The target is a Streptomyces ferredoxin: MSGRPDADRDTSAAAPESGAGTQTWRVRVDATACMGTGICAGVAPGRFRVRDGVSHPTDEFVPPTQQVVDAAESCPLEAISVTHRDTGARIAPEE

The starting design is a 63-residue minibinder: SSFFKFKFMKRQIKKKFGEDMERVFRLRAANGGRTVPEVLALQEEVEAKILAEADRIMKALAA

Structure prediction before any mutation:
Amino acid sequence: MSGRPDADRDTSAAAPESGAGTQTWRVRVDATACMGTGICAGVAPGRFRVRDGVSHPTDEFVPPTQQVVDAAESCPLEAISVTHRDTGARIAPEE
Amino acid sequence: SSFFKFKFMKRQIKKKFGEDMERVFRLRAANGGRTVPEVLALQEEVEAKILAEADRIMKALAA
């Protein structure tokens, strides 16, 4: 009972190609570029938390999520990068 | 859509506060890249201005 509440249900990874159940994107913040403005936390609630003047992703690996792209595109310091987990290909910010 | 709004906001912020951001960056570099108390104080001042302007821009675009 208490030992496995949802562990077996992590097969939500079978979800999909849509990426909702697969965490195929890597989110990183360059702490040397970030000023902790908090725009990212407003644009992508729950995906970033600002601590000690620097933004931190709540999870390094996320499913494909438009809010995370929006956060990376809106950062005026361009401190947020979103890449494909397996290949490193850039997803955001786009040039 | 929201992609263009965020790009616009980013560009306006960089235009208006570029020098302030560079001052923060210079001070951090002078301290070895660390956000020591003096750097944090300037950074917090600049971030407050940036956040207020970002909010103003997004509200204006939503109108």

The binder's first helix lies against an acidic stretch of the target (Asp70, Glu73, Glu78) and its neighbors Ser74, Pro76 and Leu77. The second helix covers target Thr37 and Ile39, and both helices touch target Met35. All structures and binding effects here come from computation, not measurement.

## Step 1: Position 3

Relative to the starting design, serine in place of Phe3 makes the predicted interaction much stronger. The phenylalanine rests against target Glu73, whereas serine hydrogen-bonds to target Gln66 and Asp70. Binder Lys7 also gains a salt bridge to target Glu94. Removing an aromatic ring from this polar patch may matter as much as the new bonds. The swap is kept.

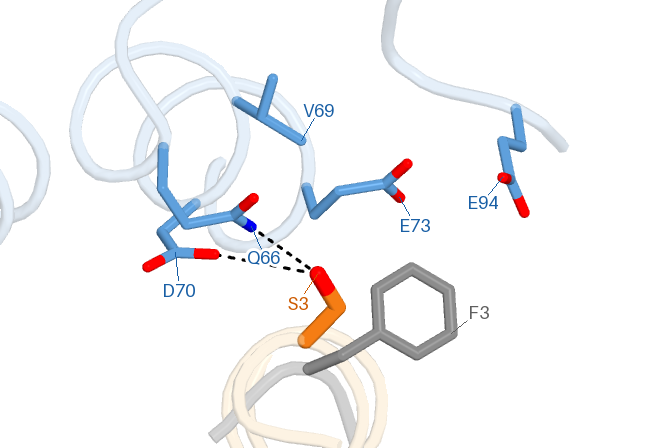
Serine in place of Phe3, with the old side chain gray, the new one orange, and target residues including Gln66, Asp70 and Glu73 blue. Throughout, dashed lines are the polar contacts of just the one model drawn; the description keeps to bonds found in a majority of the models.

## Step 2: Positions 3 and 7

When you put histidine in place of Ser3 and asparagine in place of Lys7, predicted affinity falls sharply. Histidine bonds to target Glu73 instead of Gln66 and Asp70, while asparagine loses the salt bridge to target Glu94 and finds no steady partner. Either swap could be responsible, and neither is kept.

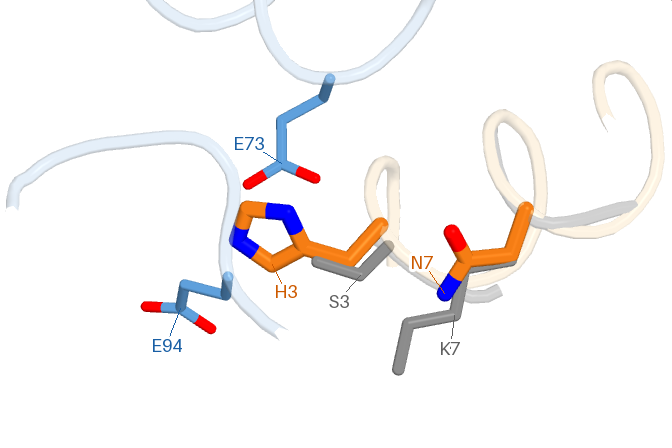
Histidine in place of Ser3 and asparagine in place of Lys7 near target Glu73 and Glu94, with the old binder overlaid on the new pose.

## Step 3: Position 54

Methionine in place of Ala54 gives modelled binding a large unfavorable shift. Both residues touch target Ile39, so the longer chain gains no new partner, and binder Met9 loses contact with target Ser74. There is probably little room here, and alanine stays.

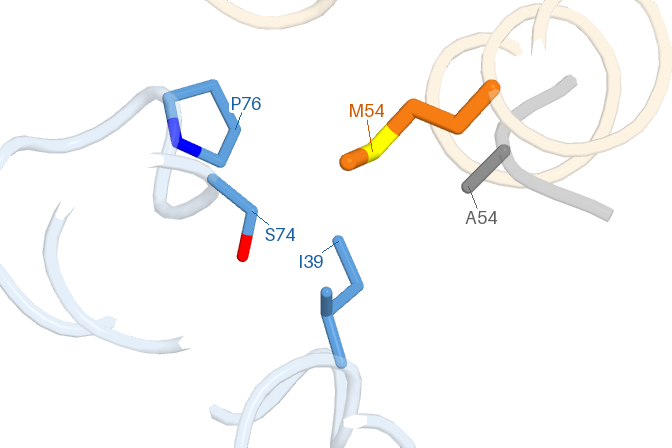
Methionine in place of Ala54, with target Ile39, Ser74 and Pro76.

## Step 4: Positions 6 and 7

Tyrosine in place of Phe6, together with arginine in place of Lys7, is likely an improvement. Tyrosine covers the same target residues as phenylalanine (Val43, Asp70, Glu73 and Ser74), and arginine keeps the contact with target Glu73 and the bridge to Glu94. These unchanged contacts don't explain the gain or assign it to either swap. Both carry forward.

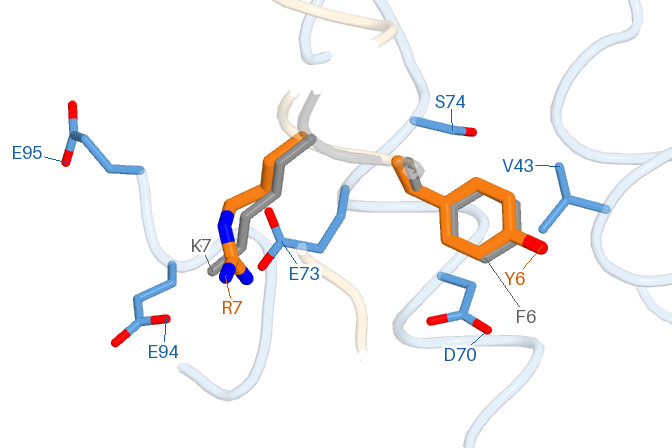
Tyrosine in place of Phe6 and arginine in place of Lys7, near target Val43, Asp70, Glu73, Ser74 and Glu94.

## Step 5: Positions 6 and 10

The likely effect of methionine in place of Tyr6 and glutamate in place of Lys10 is that binding gets much weaker. Methionine misses target Val43. Lys10 lies along target residues 73 to 76 and pairs with Glu78, while glutamate keeps only Ser74 and brings a negative charge close to Glu78. Repulsion is a plausible cause, though losing the ring may contribute. Both swaps are dropped.

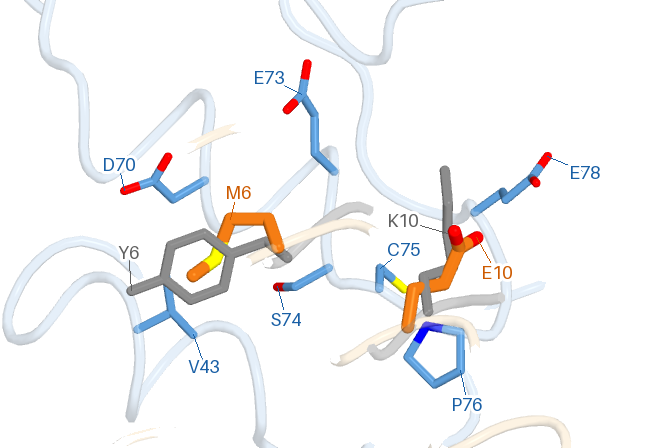
Methionine in place of Tyr6 and glutamate in place of Lys10, near target Val43, Ser74, Pro76 and Glu78.

## Step 6: Position 7

Relative to the best design so far, asparagine in place of Arg7 makes the computed interaction much weaker. The short, neutral side chain only grazes target Glu73 and gives up the bridge to Glu94. Binder Ser3 also loses its bonds to target Gln66 and Asp70, so the cost may involve loosening of the whole N-terminal end. Arginine stays.

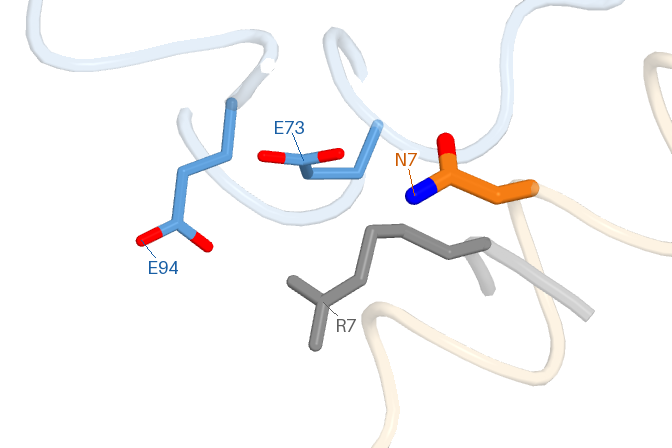
Asparagine in place of Arg7, with target Glu73 and Glu94.

## Step 7: Position 47

When you put alanine in place of Glu47, predicted affinity rises sharply. Both side chains sit against target Thr37 from the second helix. Elsewhere, binder Met9 picks up target Ile39, and binder Arg7 loses its bridge to target Glu94. Alanine may spare the cost of partly burying a negative charge against an acidic protein. It carries forward.

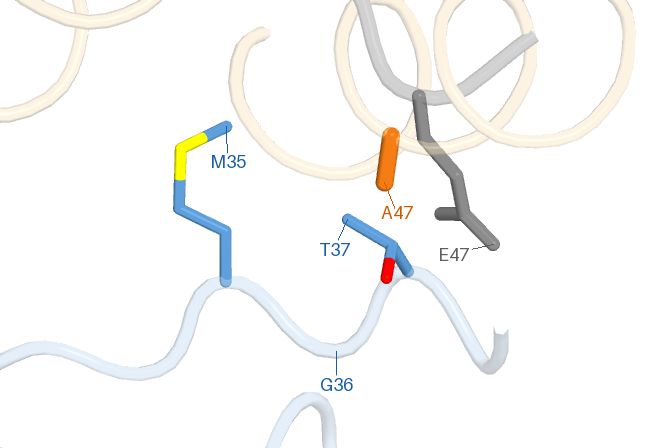
Alanine in place of Glu47, beside target Met35, Gly36 and Thr37.

## Step 8: Position 2

Asparagine in place of Ser2 leaves modelled binding about where it was. The serine's hydrogen bond to target Gln66 disappears, as does the one from binder Ser3 to target Asp70. Such bonds near a chain end may be worth little because water competes for them. Ser2 stays.

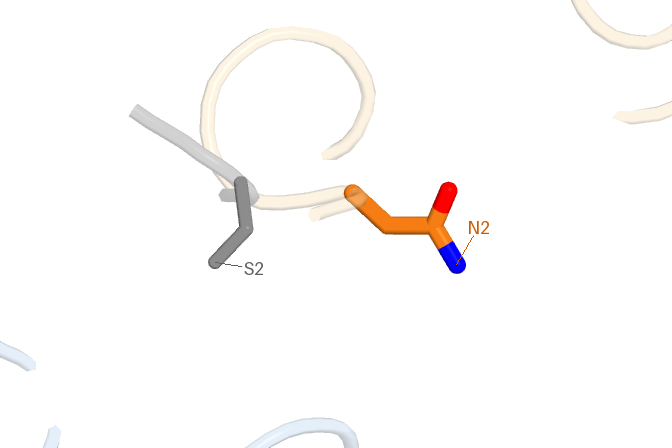
Asparagine in place of Ser2, with the old binder overlaid on the new pose and no target residue near enough to draw.

## Step 9: Position 51

Tryptophan in place of Leu51 is likely a wash. Leucine touches target Ile39, and the larger ring extends to Gly38 and Gly42 as well. Binder Arg7 also regains its bridge to target Glu94, but the added contacts bring no predicted benefit, so leucine remains.

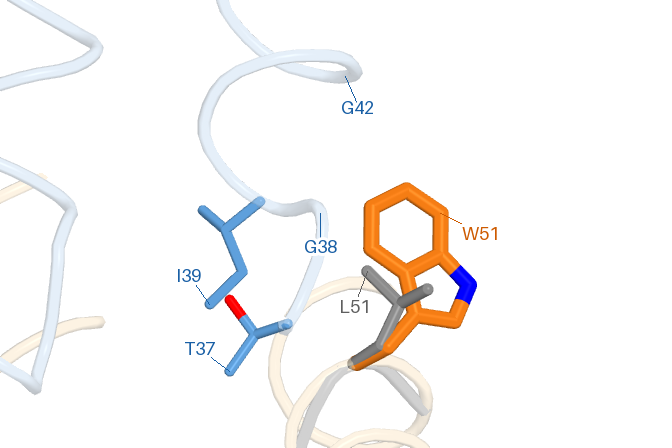
Tryptophan in place of Leu51, with target Thr37, Gly38, Ile39 and Gly42.

## Step 10: Position 7

The likely effect of histidine in place of Arg7 is that binding gets neither stronger nor weaker. Histidine leaves target Glu73 and merely brushes Glu95. The contrast with asparagine may reflect the background, since arginine now has no salt bridge to lose. Arg7 is retained.

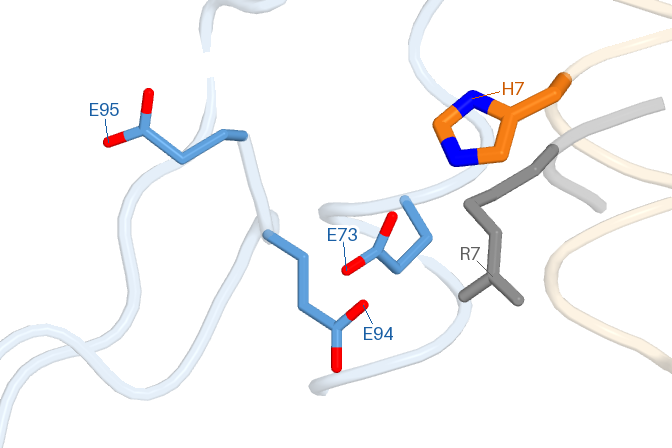
Histidine in place of Arg7, with target Glu73, Glu94 and Glu95.

## Step 11: Position 54

Relative to the best design so far, glycine in place of Ala54 makes the predicted interaction neither stronger nor weaker. The methyl group's contact with target Ile39 goes at no evident cost. Taken with the methionine result, this suggests that staying small matters more here than making contact. Alanine stays.

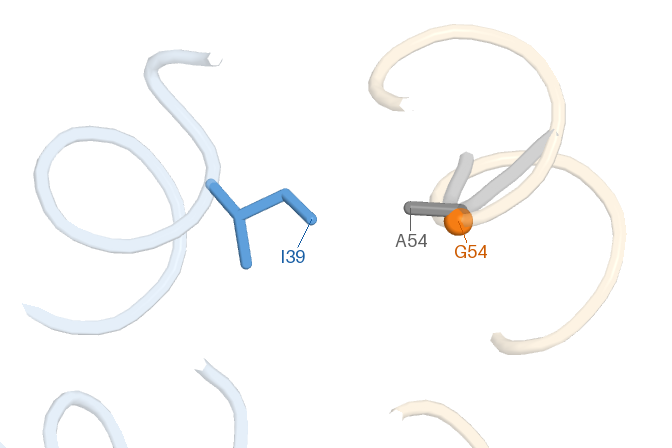
Glycine in place of Ala54, next to target Ile39.

## Step 12: Positions 2 and 14

When you put glutamate in place of both Ser2 and Lys14, expected affinity holds. Neither glutamate has a steady partner, so position 2 loses target Gln66, and position 14 loses target Pro76 and the bridge to Glu78. Lys14 seems dispensable, perhaps because binder Lys10 also pairs with that glutamate. Neither swap is adopted.

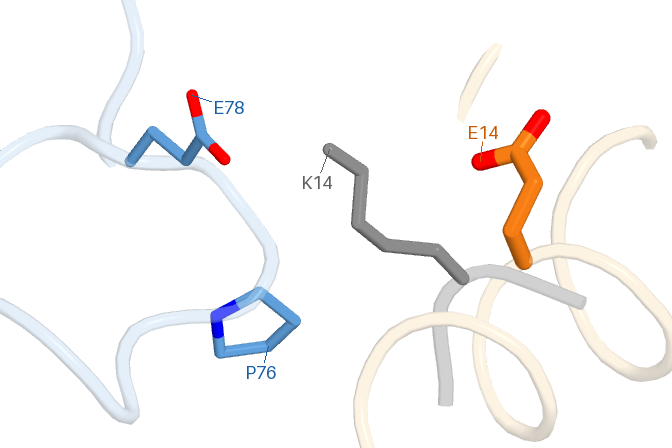
Glutamate in place of Lys14, with target Pro76 and Glu78.

## Step 13: Positions 21 and 47

Arginine in place of Met21, along with leucine in place of Ala47, shifts computed binding strongly for the worse. Methionine nestles against target Met35 and Leu77, whereas arginine touches Ala33 and Met35 and bonds to the Leu77 backbone. Leucine still meets target Thr37, but the binder's pose moves. A charge on a hydrophobic patch, extra bulk at position 47, or both could be the cause. The pair is dropped.

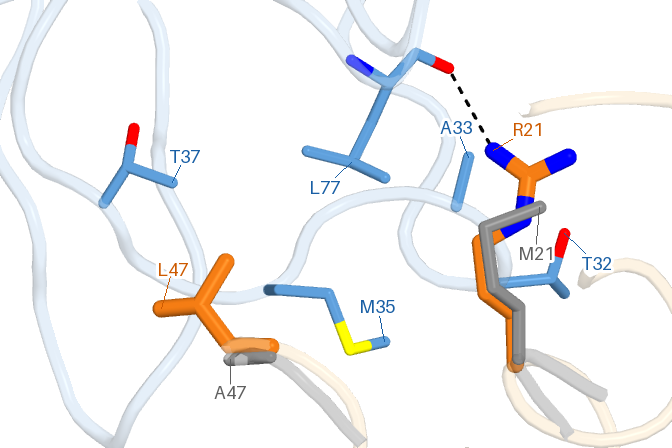
Arginine in place of Met21 and leucine in place of Ala47 near target Ala33, Met35, Thr37 and Leu77, with the old binder overlaid on the new pose.

## Step 14: Positions 3 and 21

Leucine in place of Ser3, with tryptophan in place of Met21, likely makes little difference. Leucine keeps contact with target Glu73 but cannot make serine's bonds to Gln66 and Asp70. Tryptophan holds target Met35 and Leu77 and adds Pro76. The swaps may each be neutral or may cancel, and neither is kept.

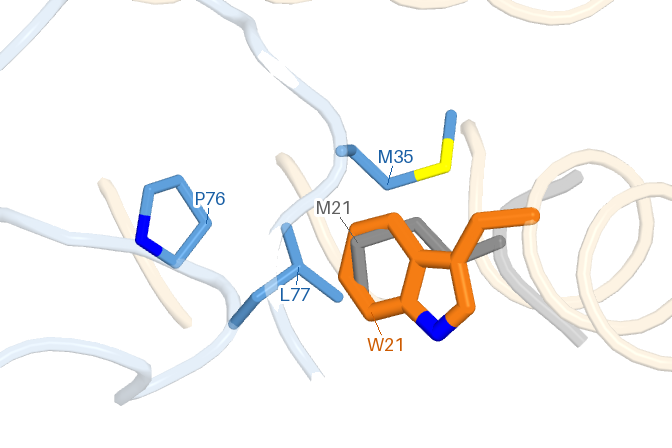
Tryptophan in place of Met21, with target Met35, Pro76 and Leu77.

## Step 15: Position 21

The likely effect of valine in place of Met21 is that binding stays about the same. Though shorter, valine still reaches target Met35 and Leu77, suggesting that hydrophobic character counts for more than exact shape here. Methionine remains.

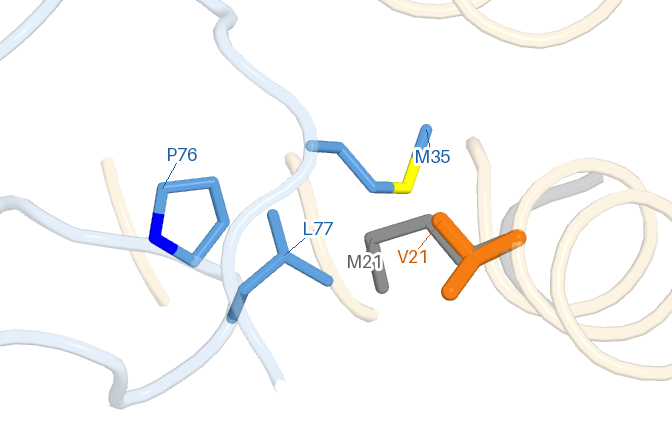
Valine in place of Met21, with target Met35, Pro76 and Leu77.

## Step 16: Position 25

Relative to the best design so far, leucine in place of Phe25 leaves the predicted interaction essentially unchanged. The ring rests on target Ala33, Met35 and Leu77, which leucine only skims. Binder Met21 and Val24 may cover enough of this patch already, or the returning bridge from binder Arg7 to target Glu94 may compensate. Phe25 stays.

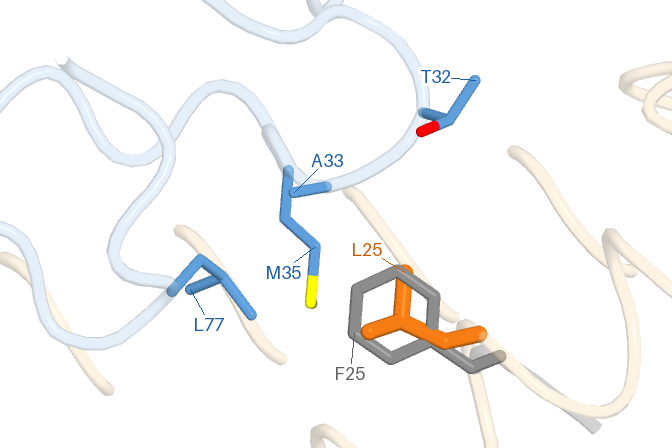
Leucine in place of Phe25, with target Thr32, Ala33, Met35 and Leu77.

## What this target wants

The best design overall comes from step 7 and is predicted to bind far better than the start. It carries Ser3, Tyr6, Arg7 and Ala47: SSSFKYRFMKRQIKKKFGEDMERVFRLRAANGGRTVPEVLALQEEVAAKILAEADRIMKALAA

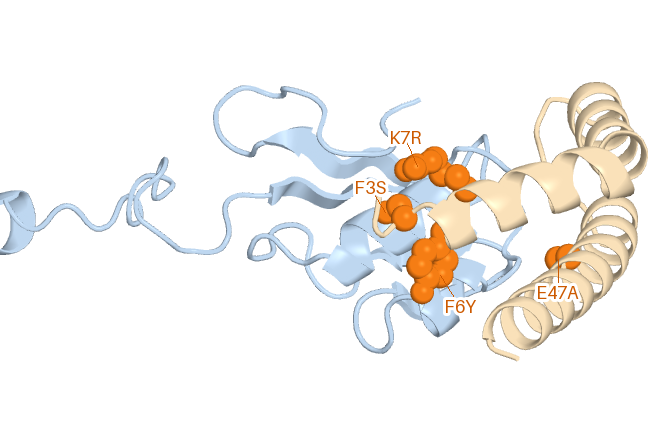
The final complex, with the target pale blue, the binder pale orange, and side chains that differ from the start as orange spheres.

Along the target's acidic stretch, the predictions favor serine over phenylalanine at binder position 3, an aromatic ring at 6, and lysine at 10 facing target Glu78, though the ring and lysine are only removed together. Arginine suits position 7, with histidine tolerated in the final background.

Around target Met35 and Leu77, they favor a hydrophobic residue at binder position 21, with latitude in size there and at 25. Binder Arg28 and Gln43 bond to the target backbone, and binder Ile13, Val24, Val46 and Ile50 add packing, but their contributions are untested. Facing target Thr37 and Ile39, alanine is favored at binder position 47 and a small residue at 54.

The predictions argue against asparagine at 7, glutamate at 47 and bulk at 54 and, less certainly, against a negative charge at 10 or arginine at 21. Extra contact alone, as with tryptophan at 51, need not improve predicted binding.